# Fitting an antibody to a small actinomycete protein

A proline sits just before the end of the target chain, in a short tail beside helices rich in charged side chains. That tail, the helices and a nearby loop form the site considered here. The target is a putative secreted protein from Actinomycetes, possibly just one domain of it, and the binder is an antibody Fv. Every structure and outcome below comes from computation, with no binding measured in the laboratory.

Target sequence: MAKPVRARRLTEDEGRRLLNYVRRGKQGTIRMRRAMITLASSSGTPAPSIARLVAADPDTVRDVIHDFNARGLAALGPS

Starting design: VH: DVQLQESGPSLVKPSQTLSLTCSVTGDSIGNDIWSWIRKFPGNRLEYMGYVDDEDSTGYNPSLKSRISITRDTSKNQYYLDLNSVTTEDTATYYCANDNSKYWGQGTLVTVSA VL: DIVLTQSPATLSVTPGNSVSLSCRASQSVSEGLHWYQQKSHESPRLLIKYVSRRVSGIPSRFSGSGSGTDFTLSINSVETEDFGMYFCQQILSDHATFGGGTKLEIK

A model of the two together, with the target as the first chain:
């Protein structure tokens, strides 16, 4: 069984930038969704719950979280 | 099931523009980021670039002045244009989605006089 | 550019034996390293993502390990369908780069 994945602790700057994407970003975009996933995960929401909330496949949510842990905010863009 | 299919000419003359189409079925291209990758003779792979859901693009620096990737969501297709080709652009060209789960079959394009 | 060096270039193995394929990065890629298989006349197939996460449907005989600059793909008890090319890919830079590949062939 795969281990649950969680976004690592955000730096203060990362938290501000992610919130800015969510509050001021263009709605319905991949970047917006990835920002929401990262924020929710860093706050402790499990990937399956995030997937239901954002209407995404759970594997997609886990990929976003792993990508953030690997490369930080660059993960909001293409890999 | 999502499926990708490359189409376009198999032979292009030097100095011309190589133009390819990727047709996607099974999901909307508006929901993902879409890439072009090519494989040269000798099995070297090169990431060429992408277009995202906001029509933003990013290109391999080695191709930056020659490459254009665009999309048409109404046709569920995205495109590669590579200008001023030489024989060194001979390769098999693949379309793929961002997380590399779905790939086209690949199309061999030969650049020859 | 981050250069990925794969070794050996060719690896000959008798089916049933185990092998390890090496990928070394010119600078740290953290956990941003994927492995692909490509058989003759087929498209690349993602096997392992983020160093060690096997893609759904990939047999358990494939595993990945490593960190930073040194990475390994292991195939336990190679089967005849496993012969082909294997590529590593890093995802940290602005554009992905691939290693030069290892050809796995029958001994």
């Amino acid at each position: 069984m795969a281990k649950p994945v969680r976004a690592r602790r955000l730096t203060e700057d990362e938290g501000r930038r992610l919130l800015n994407y969510v509050r001021r970003g263009k709605q319905g975009t991949i970047r917006m969704r990835r920002a929401m996933i990262t924020l929710a995960s860093s706050s402790g929401t499990p990937a399956p719950s995030i997937a239901r909330l954002v209407a995404a496949d759970p594997d997609t949510v886990r990929d976003v979280i792993h990508d953030f842990n690997a490369r930080g905010l660059a993960a909001l863009g293409p890999s | 099931d999502v499926q990708l299919q490359e189409s376009g000419p198999s032979l292009v003359k030097p100095s011309q523009t190589l133009s390819l189409t990727c047709s996607v079925t099974g999901d909307s291209i508006g929901n993902d980021i879409w890439s072009w990758i090519r494989k040269f003779p000798g099995n070297r792979l090169e990431y060429m670039g992408y277009v995202d859901d906001e029509d933003s693009t990013g290109y391999n620096p080695s191709l930056k002045s020659r490459i254009s990737i665009t999309r048409d969501t109404s046709k569920n297709q995205y495109y590669l244009d590579l200008n001023s080709v030489t024989t060194e652009d001979t390769a098999t060209y693949y379309c793929a989605n961002d997380n590399s789960k779905y790939w086209g079959q690949g199309t061999l394009v030969t650049v020859s006089a | 550019d981050i250069v990925l060096t794969q070794s050996p270039a060719t690896l000959s193995v008798t089916p049933g034996n185990s092998v390890s394929l090496s990928c070394r990065a010119s600078q740290s890629v953290s956990e941003g390293l994927h492995w692909y298989q490509q058989k003759s006349h087929e498209s690349p197939r993602l096997l392992i993502k983020y160093v060690s996460r096997r893609v759904s449907g990939i047999p358990s005989r494939f595993s990945g390990s490593g960190s930073g600059t040194d990475f390994t793909l292991s195939i336990n008890s190679v089967e005849t369908e496993d012969f082909g090319m294997y590529f590593c890919q890093q995802i940290l830079s602005d554009h992905a780069t691939f290693g030069g590949g290892t050809k796995l062939e029958i001994k």

Antibody residues carry H: or L: for the heavy or light chain and are numbered sequentially along each chain. Residues without a prefix belong to the target.

At the start, H:Ile33 and H:Tyr50 rest against the proline, Pro78. H:Asp53 and H:Glu54 meet the junction of loop and helix at Thr29 and Ile30, while H:Asp98 pairs with Arg34. The light chain covers another helix: L:Lys49 and L:Arg53 form salt bridges with Asp59 and Asp63, L:Tyr50 lies on His66 and Asp67, and L:Leu92 meets Arg71. Each trial alters the working design, meaning the best one so far, and is judged against it.

## Trial 1: H:Asp53Thr

With H:Asp53Thr, predicted affinity decreases sharply. The CDR-H2 aspartate packs against Thr29 and Ile30 and hydrogen bonds to the Ile30 backbone. The threonine variant cannot be placed confidently on the target, so its contacts are unknown. Backbone NH groups at the start of a helix often welcome a carboxylate, which may be what threonine lacks.

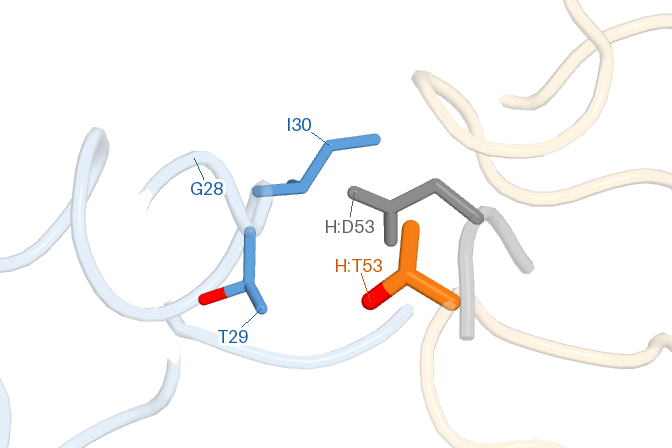
H:Asp53Thr beside Gly28, Thr29 and Ile30, with the old side chain in gray, the new one in orange and target residues in blue. These views use one predicted model apiece and draw its polar contacts as dashes; the text follows the consensus of the predictions, so the two can differ.

## Trial 2: H:Glu54Trp

H:Glu54Trp brings a large decrease in predicted affinity. The glutamate rests on Thr29, and with tryptophan there is no reliable model of the complex. A rigid, neutral ring may suit this loop poorly, given the nearby positive charges of Lys26 and Arg31.

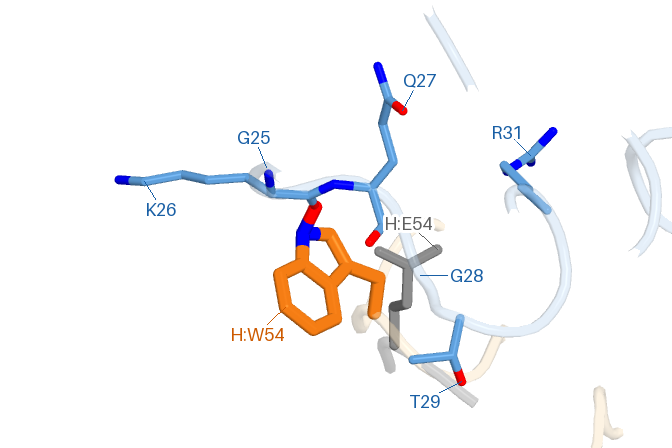
H:Glu54Trp with the target stretch from Gly25 to Thr29, and Arg31.

## Trial 3: L:Gly32Ala

Predicted affinity increases with L:Gly32Ala. Glycine and alanine both merely graze Ala70 from CDR-L1, but new contacts appear elsewhere: L:Ser30 hydrogen bonds to the Ala70 backbone, and L:Ile91 packs against Ser79. Alanine restricts the backbone more than glycine does, so it may steady the loop and help position its neighbors. The replacement enters the working design.

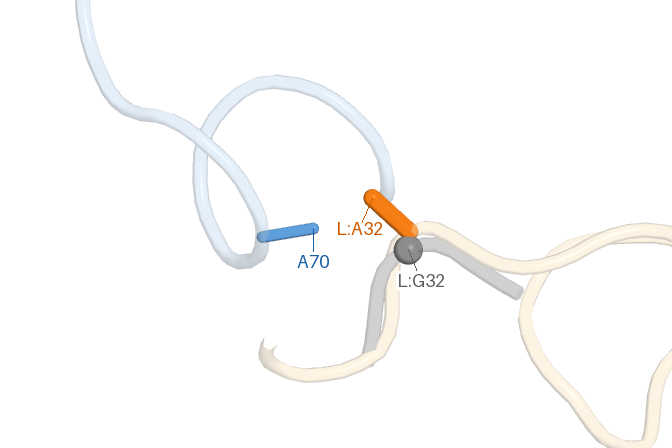
L:Gly32Ala next to Ala70.

## Trial 4: H:Asp98Asn + L:Glu31Gly

Together, H:Asp98Asn + L:Glu31Gly leave predicted affinity about the same. In CDR-H3, asparagine gives up the aspartate's salt bridge to Arg34 and its hydrogen bond to the Ser79 backbone, and only brushes Pro78 and Ser79. Light-chain position 31 skims Ala70 before and after, while L:Ser30 loses its hydrogen bond.

These losses have surprisingly little net effect. The contacts may be dispensable, or one replacement may offset the other. Neither is kept.

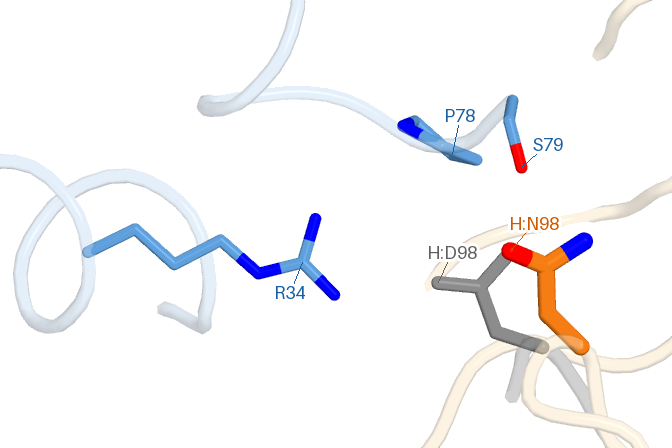
H:Asp98Asn with Arg34, Pro78 and Ser79.

## Trial 5: H:Asn31Trp

H:Asn31Trp decreases predicted affinity. The CDR-H1 asparagine makes only glancing contact with Ile30. Tryptophan reaches Gly28 and Arg33 as well, but settles against none of them. The contacts offer no clear cause, though a large ring with nowhere to pack may simply be awkward to accommodate.

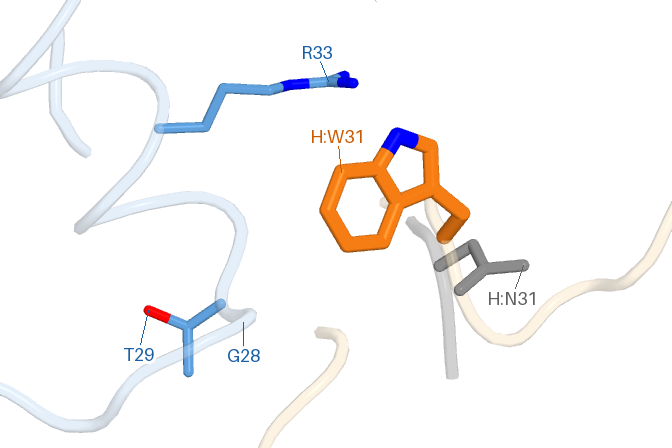
H:Asn31Trp near Gly28, Thr29 and Arg33.

## Trial 6: L:Ile91Asp

Predicted affinity decreases after L:Ile91Asp. Like isoleucine, the aspartate packs against Ser79 from CDR-L3. Its backbone also gains a hydrogen bond to Arg71, and L:Ala32 now packs on that arginine. However, the new carboxylate lies close to Asp67, and repulsion between the negative charges probably outweighs these additions.

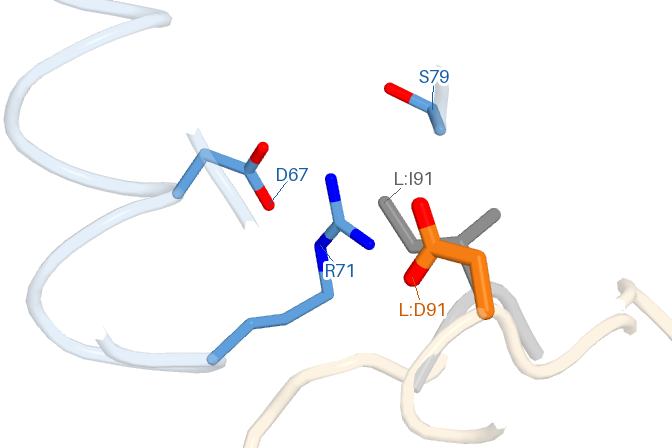
L:Ile91Asp among Asp67, Arg71 and Ser79.

## Trial 7: L:Leu92Tyr

L:Leu92Tyr increases predicted affinity. Both side chains pack against Arg71, so the partner is unchanged and the difference may lie in the quality of the fit. An aromatic ring offers arginine a broad, flat surface and can attract its positive charge, which leucine cannot do. The working design now carries L:Tyr92 alongside L:Ala32.

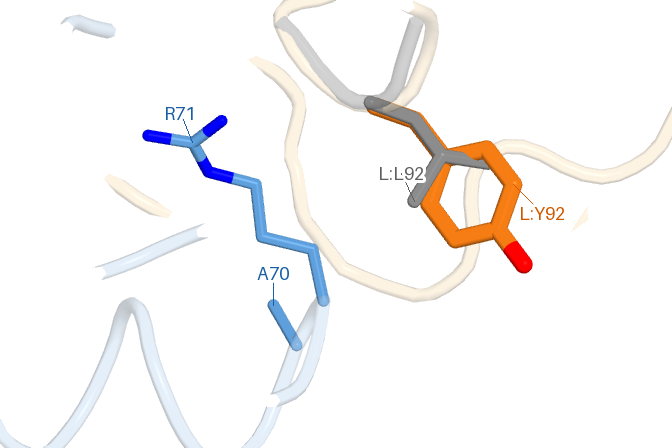
L:Leu92Tyr beside Ala70 and Arg71.

## Trial 8: L:Lys49Asn

A steep decrease in predicted affinity follows L:Lys49Asn. This framework lysine forms salt bridges with Asp59 and Asp63 and packs against the latter. The shorter, neutral asparagine manages only a hydrogen bond to Asp63.

The antibody also shifts on the target, with H:Asp52 gaining a salt bridge to Arg31 and H:Glu54 leaving Thr29. The lysine therefore appears to anchor the whole arrangement, even though it lies outside the CDRs.

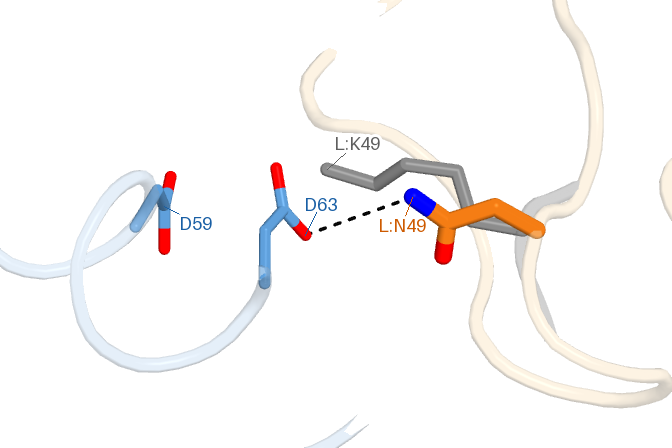
L:Lys49Asn facing Asp59 and Asp63.

## Trial 9: H:Asn99Ser

Predicted affinity is essentially unchanged by H:Asn99Ser. Neither side chain makes lasting contact with the target from this CDR-H3 position. Elsewhere, H:Asp98 stops packing on Pro78 and L:Arg53 loses its hydrogen bond to His66, at no evident net cost. The working design keeps asparagine.

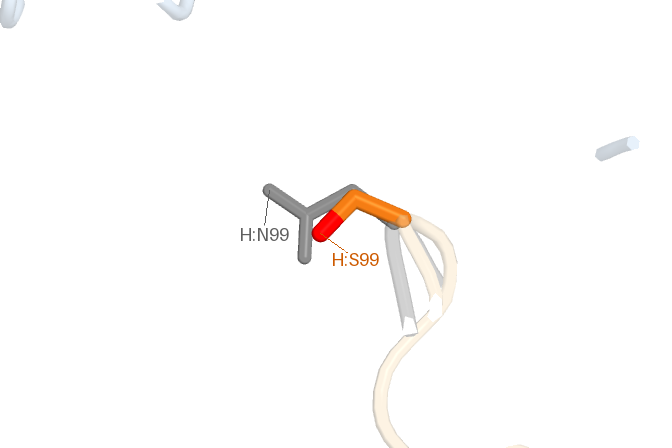
H:Asn99Ser, with no target residue near enough to draw.

## Trial 10: H:Glu54Tyr

With H:Glu54Tyr, predicted affinity decreases. Tyrosine trades the glutamate's contact with Thr29 for packing along Lys26, Gln27 and Gly28, plus a hydrogen bond to the Lys26 backbone. H:Asp53 also gains packing on Gly28 and a hydrogen bond to the Thr29 backbone.

The richer contacts do not account for the outcome. Tyrosine and tryptophan both remove a negative charge near Lys26 and Arg31, and both add bulk. Either effect could be responsible.

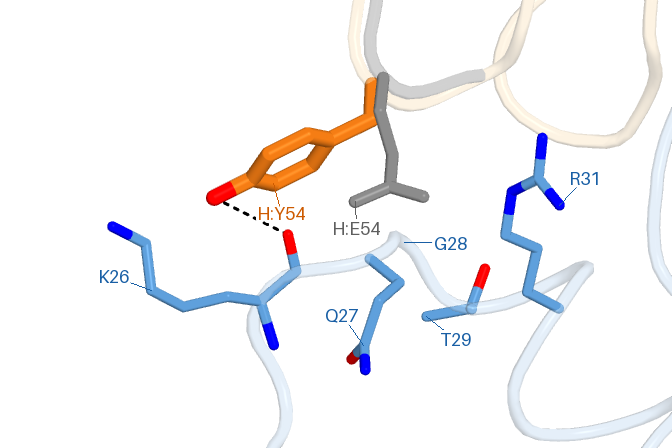
H:Glu54Tyr along Lys26, Gln27, Gly28 and Thr29, with Arg31.

## Trial 11: L:Ser30Gly

L:Ser30Gly leads to a decrease in predicted affinity. The serine hydrogen bonds to the Ala70 backbone, whereas glycine has no steady hold on the target, although L:Tyr50 now packs on Ala70. The missing bond is a plausible cause, but it also disappears in trial 4 without a net penalty. Extra flexibility in CDR-L1 may contribute too.

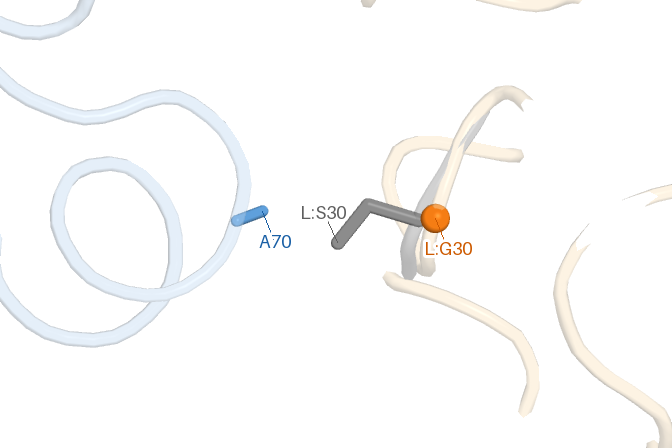
L:Ser30Gly next to Ala70.

## Trial 12: L:Ala32Asp

Predicted affinity decreases greatly with L:Ala32Asp. Alanine sits at the very edge of Ala70, and the aspartate variant yields no trustworthy placement. In the earlier arrangement, a carboxylate here would lie near Asp67 and might also be cramped. Of glycine, alanine and aspartate, the small methyl group fares best.

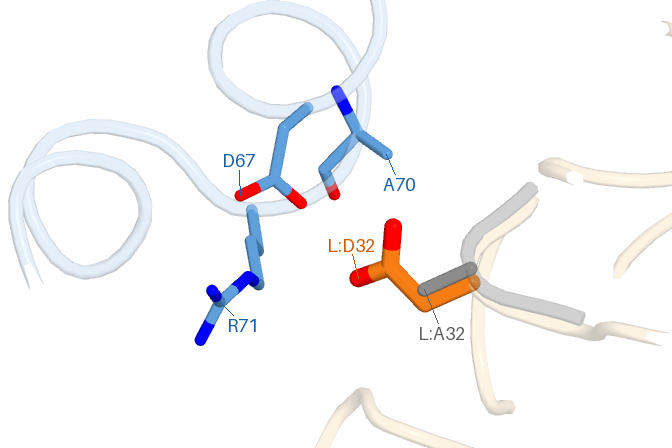
L:Ala32Asp, with the variant overlaid on the earlier design's pose, near Asp67, Ala70 and Arg71.

## Trial 13: H:Asp53Asn

H:Asp53Asn produces a large decrease in predicted affinity. Asparagine still packs against Ile30, but the hydrogen bond to that backbone and the contact with Thr29 are gone. Because asparagine is almost the same shape as aspartate, this comparison points to the charged carboxylate as the feature that matters.

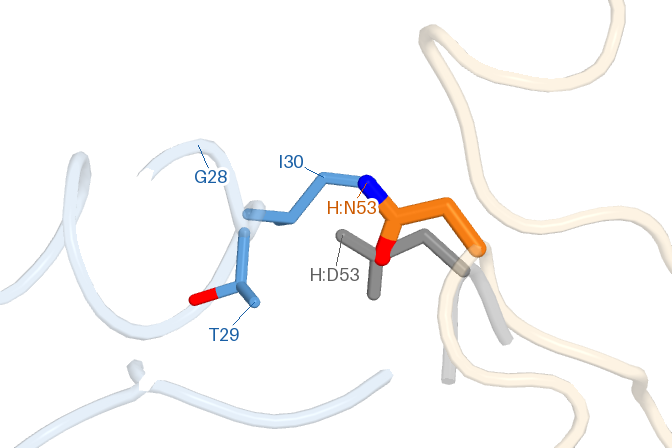
H:Asp53Asn beside Gly28, Thr29 and Ile30.

## Trial 14: H:Asp53Gly

Under H:Asp53Gly, predicted affinity decreases sharply. Glycine keeps none of the aspartate's hold on Thr29 and Ile30. H:Glu54 finds a salt bridge with Arg31, while across the interface L:Tyr92 loses its packing on Arg71. Threonine, asparagine and glycine differ in size and shape, yet all lack the carboxylate, which suggests that it helps seat the antibody as a whole.

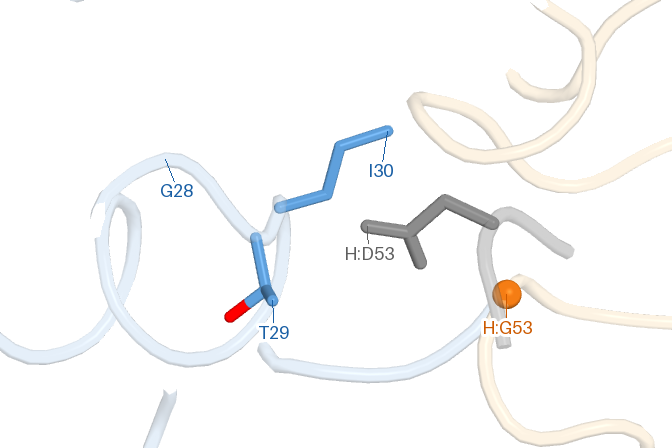
H:Asp53Gly with Gly28, Thr29 and Ile30.

## Trial 15: H:Ile33Val + L:Ile91Lys

The pair H:Ile33Val + L:Ile91Lys increases predicted affinity. In CDR-H1, the shorter valine keeps the packing on Pro78 but lets go of Ile30. In CDR-L3, packing against Ser79 gives way to a hydrogen bond from the lysine's backbone. H:Asp98 meanwhile loses its contact with Pro78 and its bond to the Ser79 backbone.

A positive charge may suit a position where aspartate sits close to Asp67, although no salt bridge appears. Neither replacement is tested alone, so the credit cannot be divided. Both join the working design.

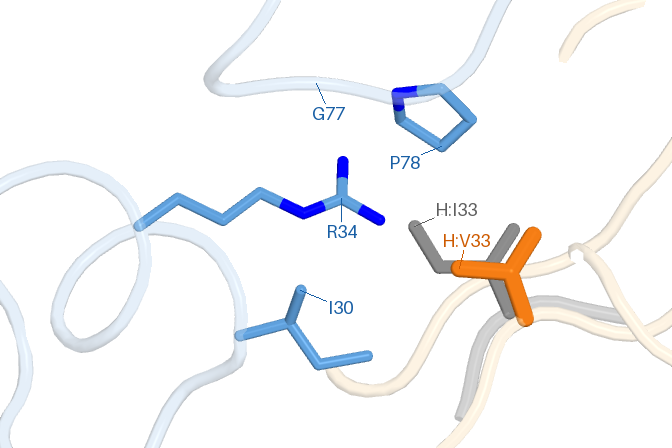
H:Ile33Val with Ile30, Arg34, Gly77 and Pro78.

## Trial 16: L:Asp94Thr

L:Asp94Thr makes no appreciable difference to predicted affinity. Aspartate and threonine each just brush Ser79, so this part of CDR-L3 seems too peripheral for the lost charge to matter. The aspartate stays.

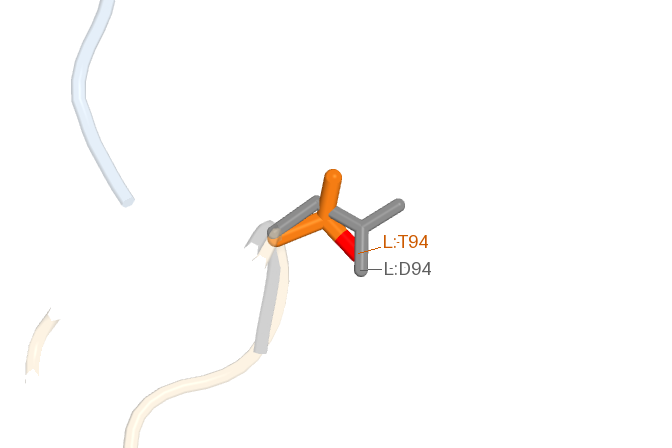
L:Asp94Thr, with no target residue close enough to appear.

## Trial 17: H:Asp98Glu

Predicted affinity holds roughly level with H:Asp98Glu. The longer glutamate keeps the salt bridge to Arg34, packs on Pro78 and hydrogen bonds to the Ser79 backbone. At the same time, L:Lys91 exchanges its backbone hydrogen bond to Ser79 for packing. The tail seems able to accept alternative contacts of similar value, and the replacement is not carried forward.

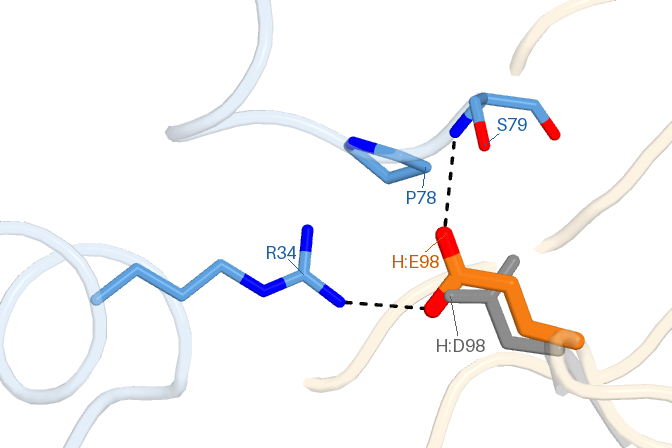
H:Asp98Glu among Arg34, Pro78 and Ser79.

## Trial 18: H:Asn31Ala

With H:Asn31Ala, predicted affinity stays about where it is. Alanine grazes Ile30 just as asparagine does. Set beside the tryptophan result, this suggests that the position tolerates a smaller side chain more readily than a bulky one. Asparagine is retained.

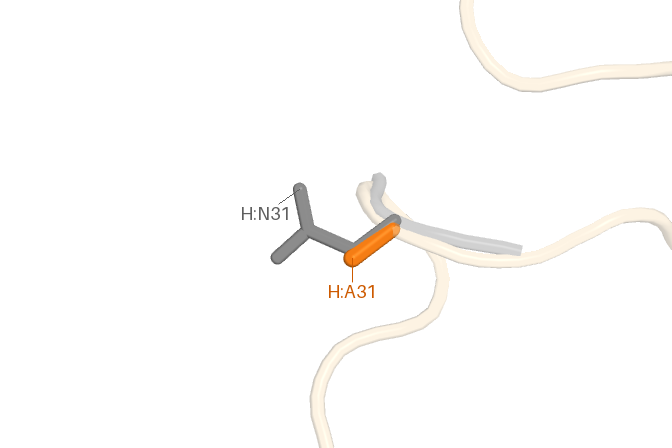
H:Asn31Ala, with no target residue within drawing range.

## The final design

The best design overall comes from trial 15 and carries H:Ile33Val + L:Gly32Ala + L:Ile91Lys + L:Leu92Tyr. Its predicted affinity is far higher than that of the starting design, and its interface is modelled with confidence. In that model, L:Tyr92 covers Ala70 as well as Arg71, L:Tyr50 hydrogen bonds to Asp67, and L:Ala96 forms a backbone-to-backbone hydrogen bond with Ser79.

Final design: VH: DVQLQESGPSLVKPSQTLSLTCSVTGDSIGNDVWSWIRKFPGNRLEYMGYVDDEDSTGYNPSLKSRISITRDTSKNQYYLDLNSVTTEDTATYYCANDNSKYWGQGTLVTVSA VL: DIVLTQSPATLSVTPGNSVSLSCRASQSVSEALHWYQQKSHESPRLLIKYVSRRVSGIPSRFSGSGSGTDFTLSINSVETEDFGMYFCQQKYSDHATFGGGTKLEIK

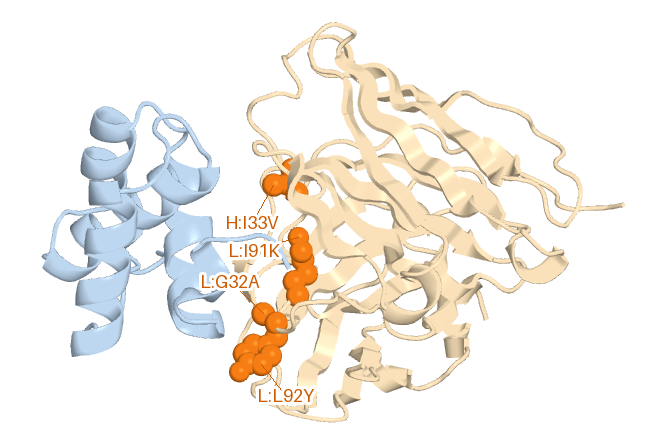
The whole final complex, with the target in pale blue, the binder in pale orange and side chains that differ from the start as orange spheres.

## What this target wants from a binder

The predictions favor charged anchors on both chains: H:Asp53 at the Ile30 backbone and L:Lys49 against Asp59 and Asp63. L:Arg53 shares that acidic patch, and H:Tyr50 and L:Tyr50 pack on Pro78 and the His66 region respectively, though these positions go untested.

Around Ala70 and Arg71, the models prefer serine at L:30, a small alanine at L:32 and an aromatic tyrosine at L:92. Near the tail, they favor valine at H:33 together with lysine at L:91. Aspartate and glutamate serve about equally at H:98 opposite Arg34, and H:99 and L:94 each tolerate the small polar replacement tried.

The predictions argue against neutralizing either anchor, putting glycine at L:30, or placing large aromatics at H:31 or H:54, where asparagine and glutamate do better. They also disfavor negative charge at L:32 or L:91, close to the target's Asp67.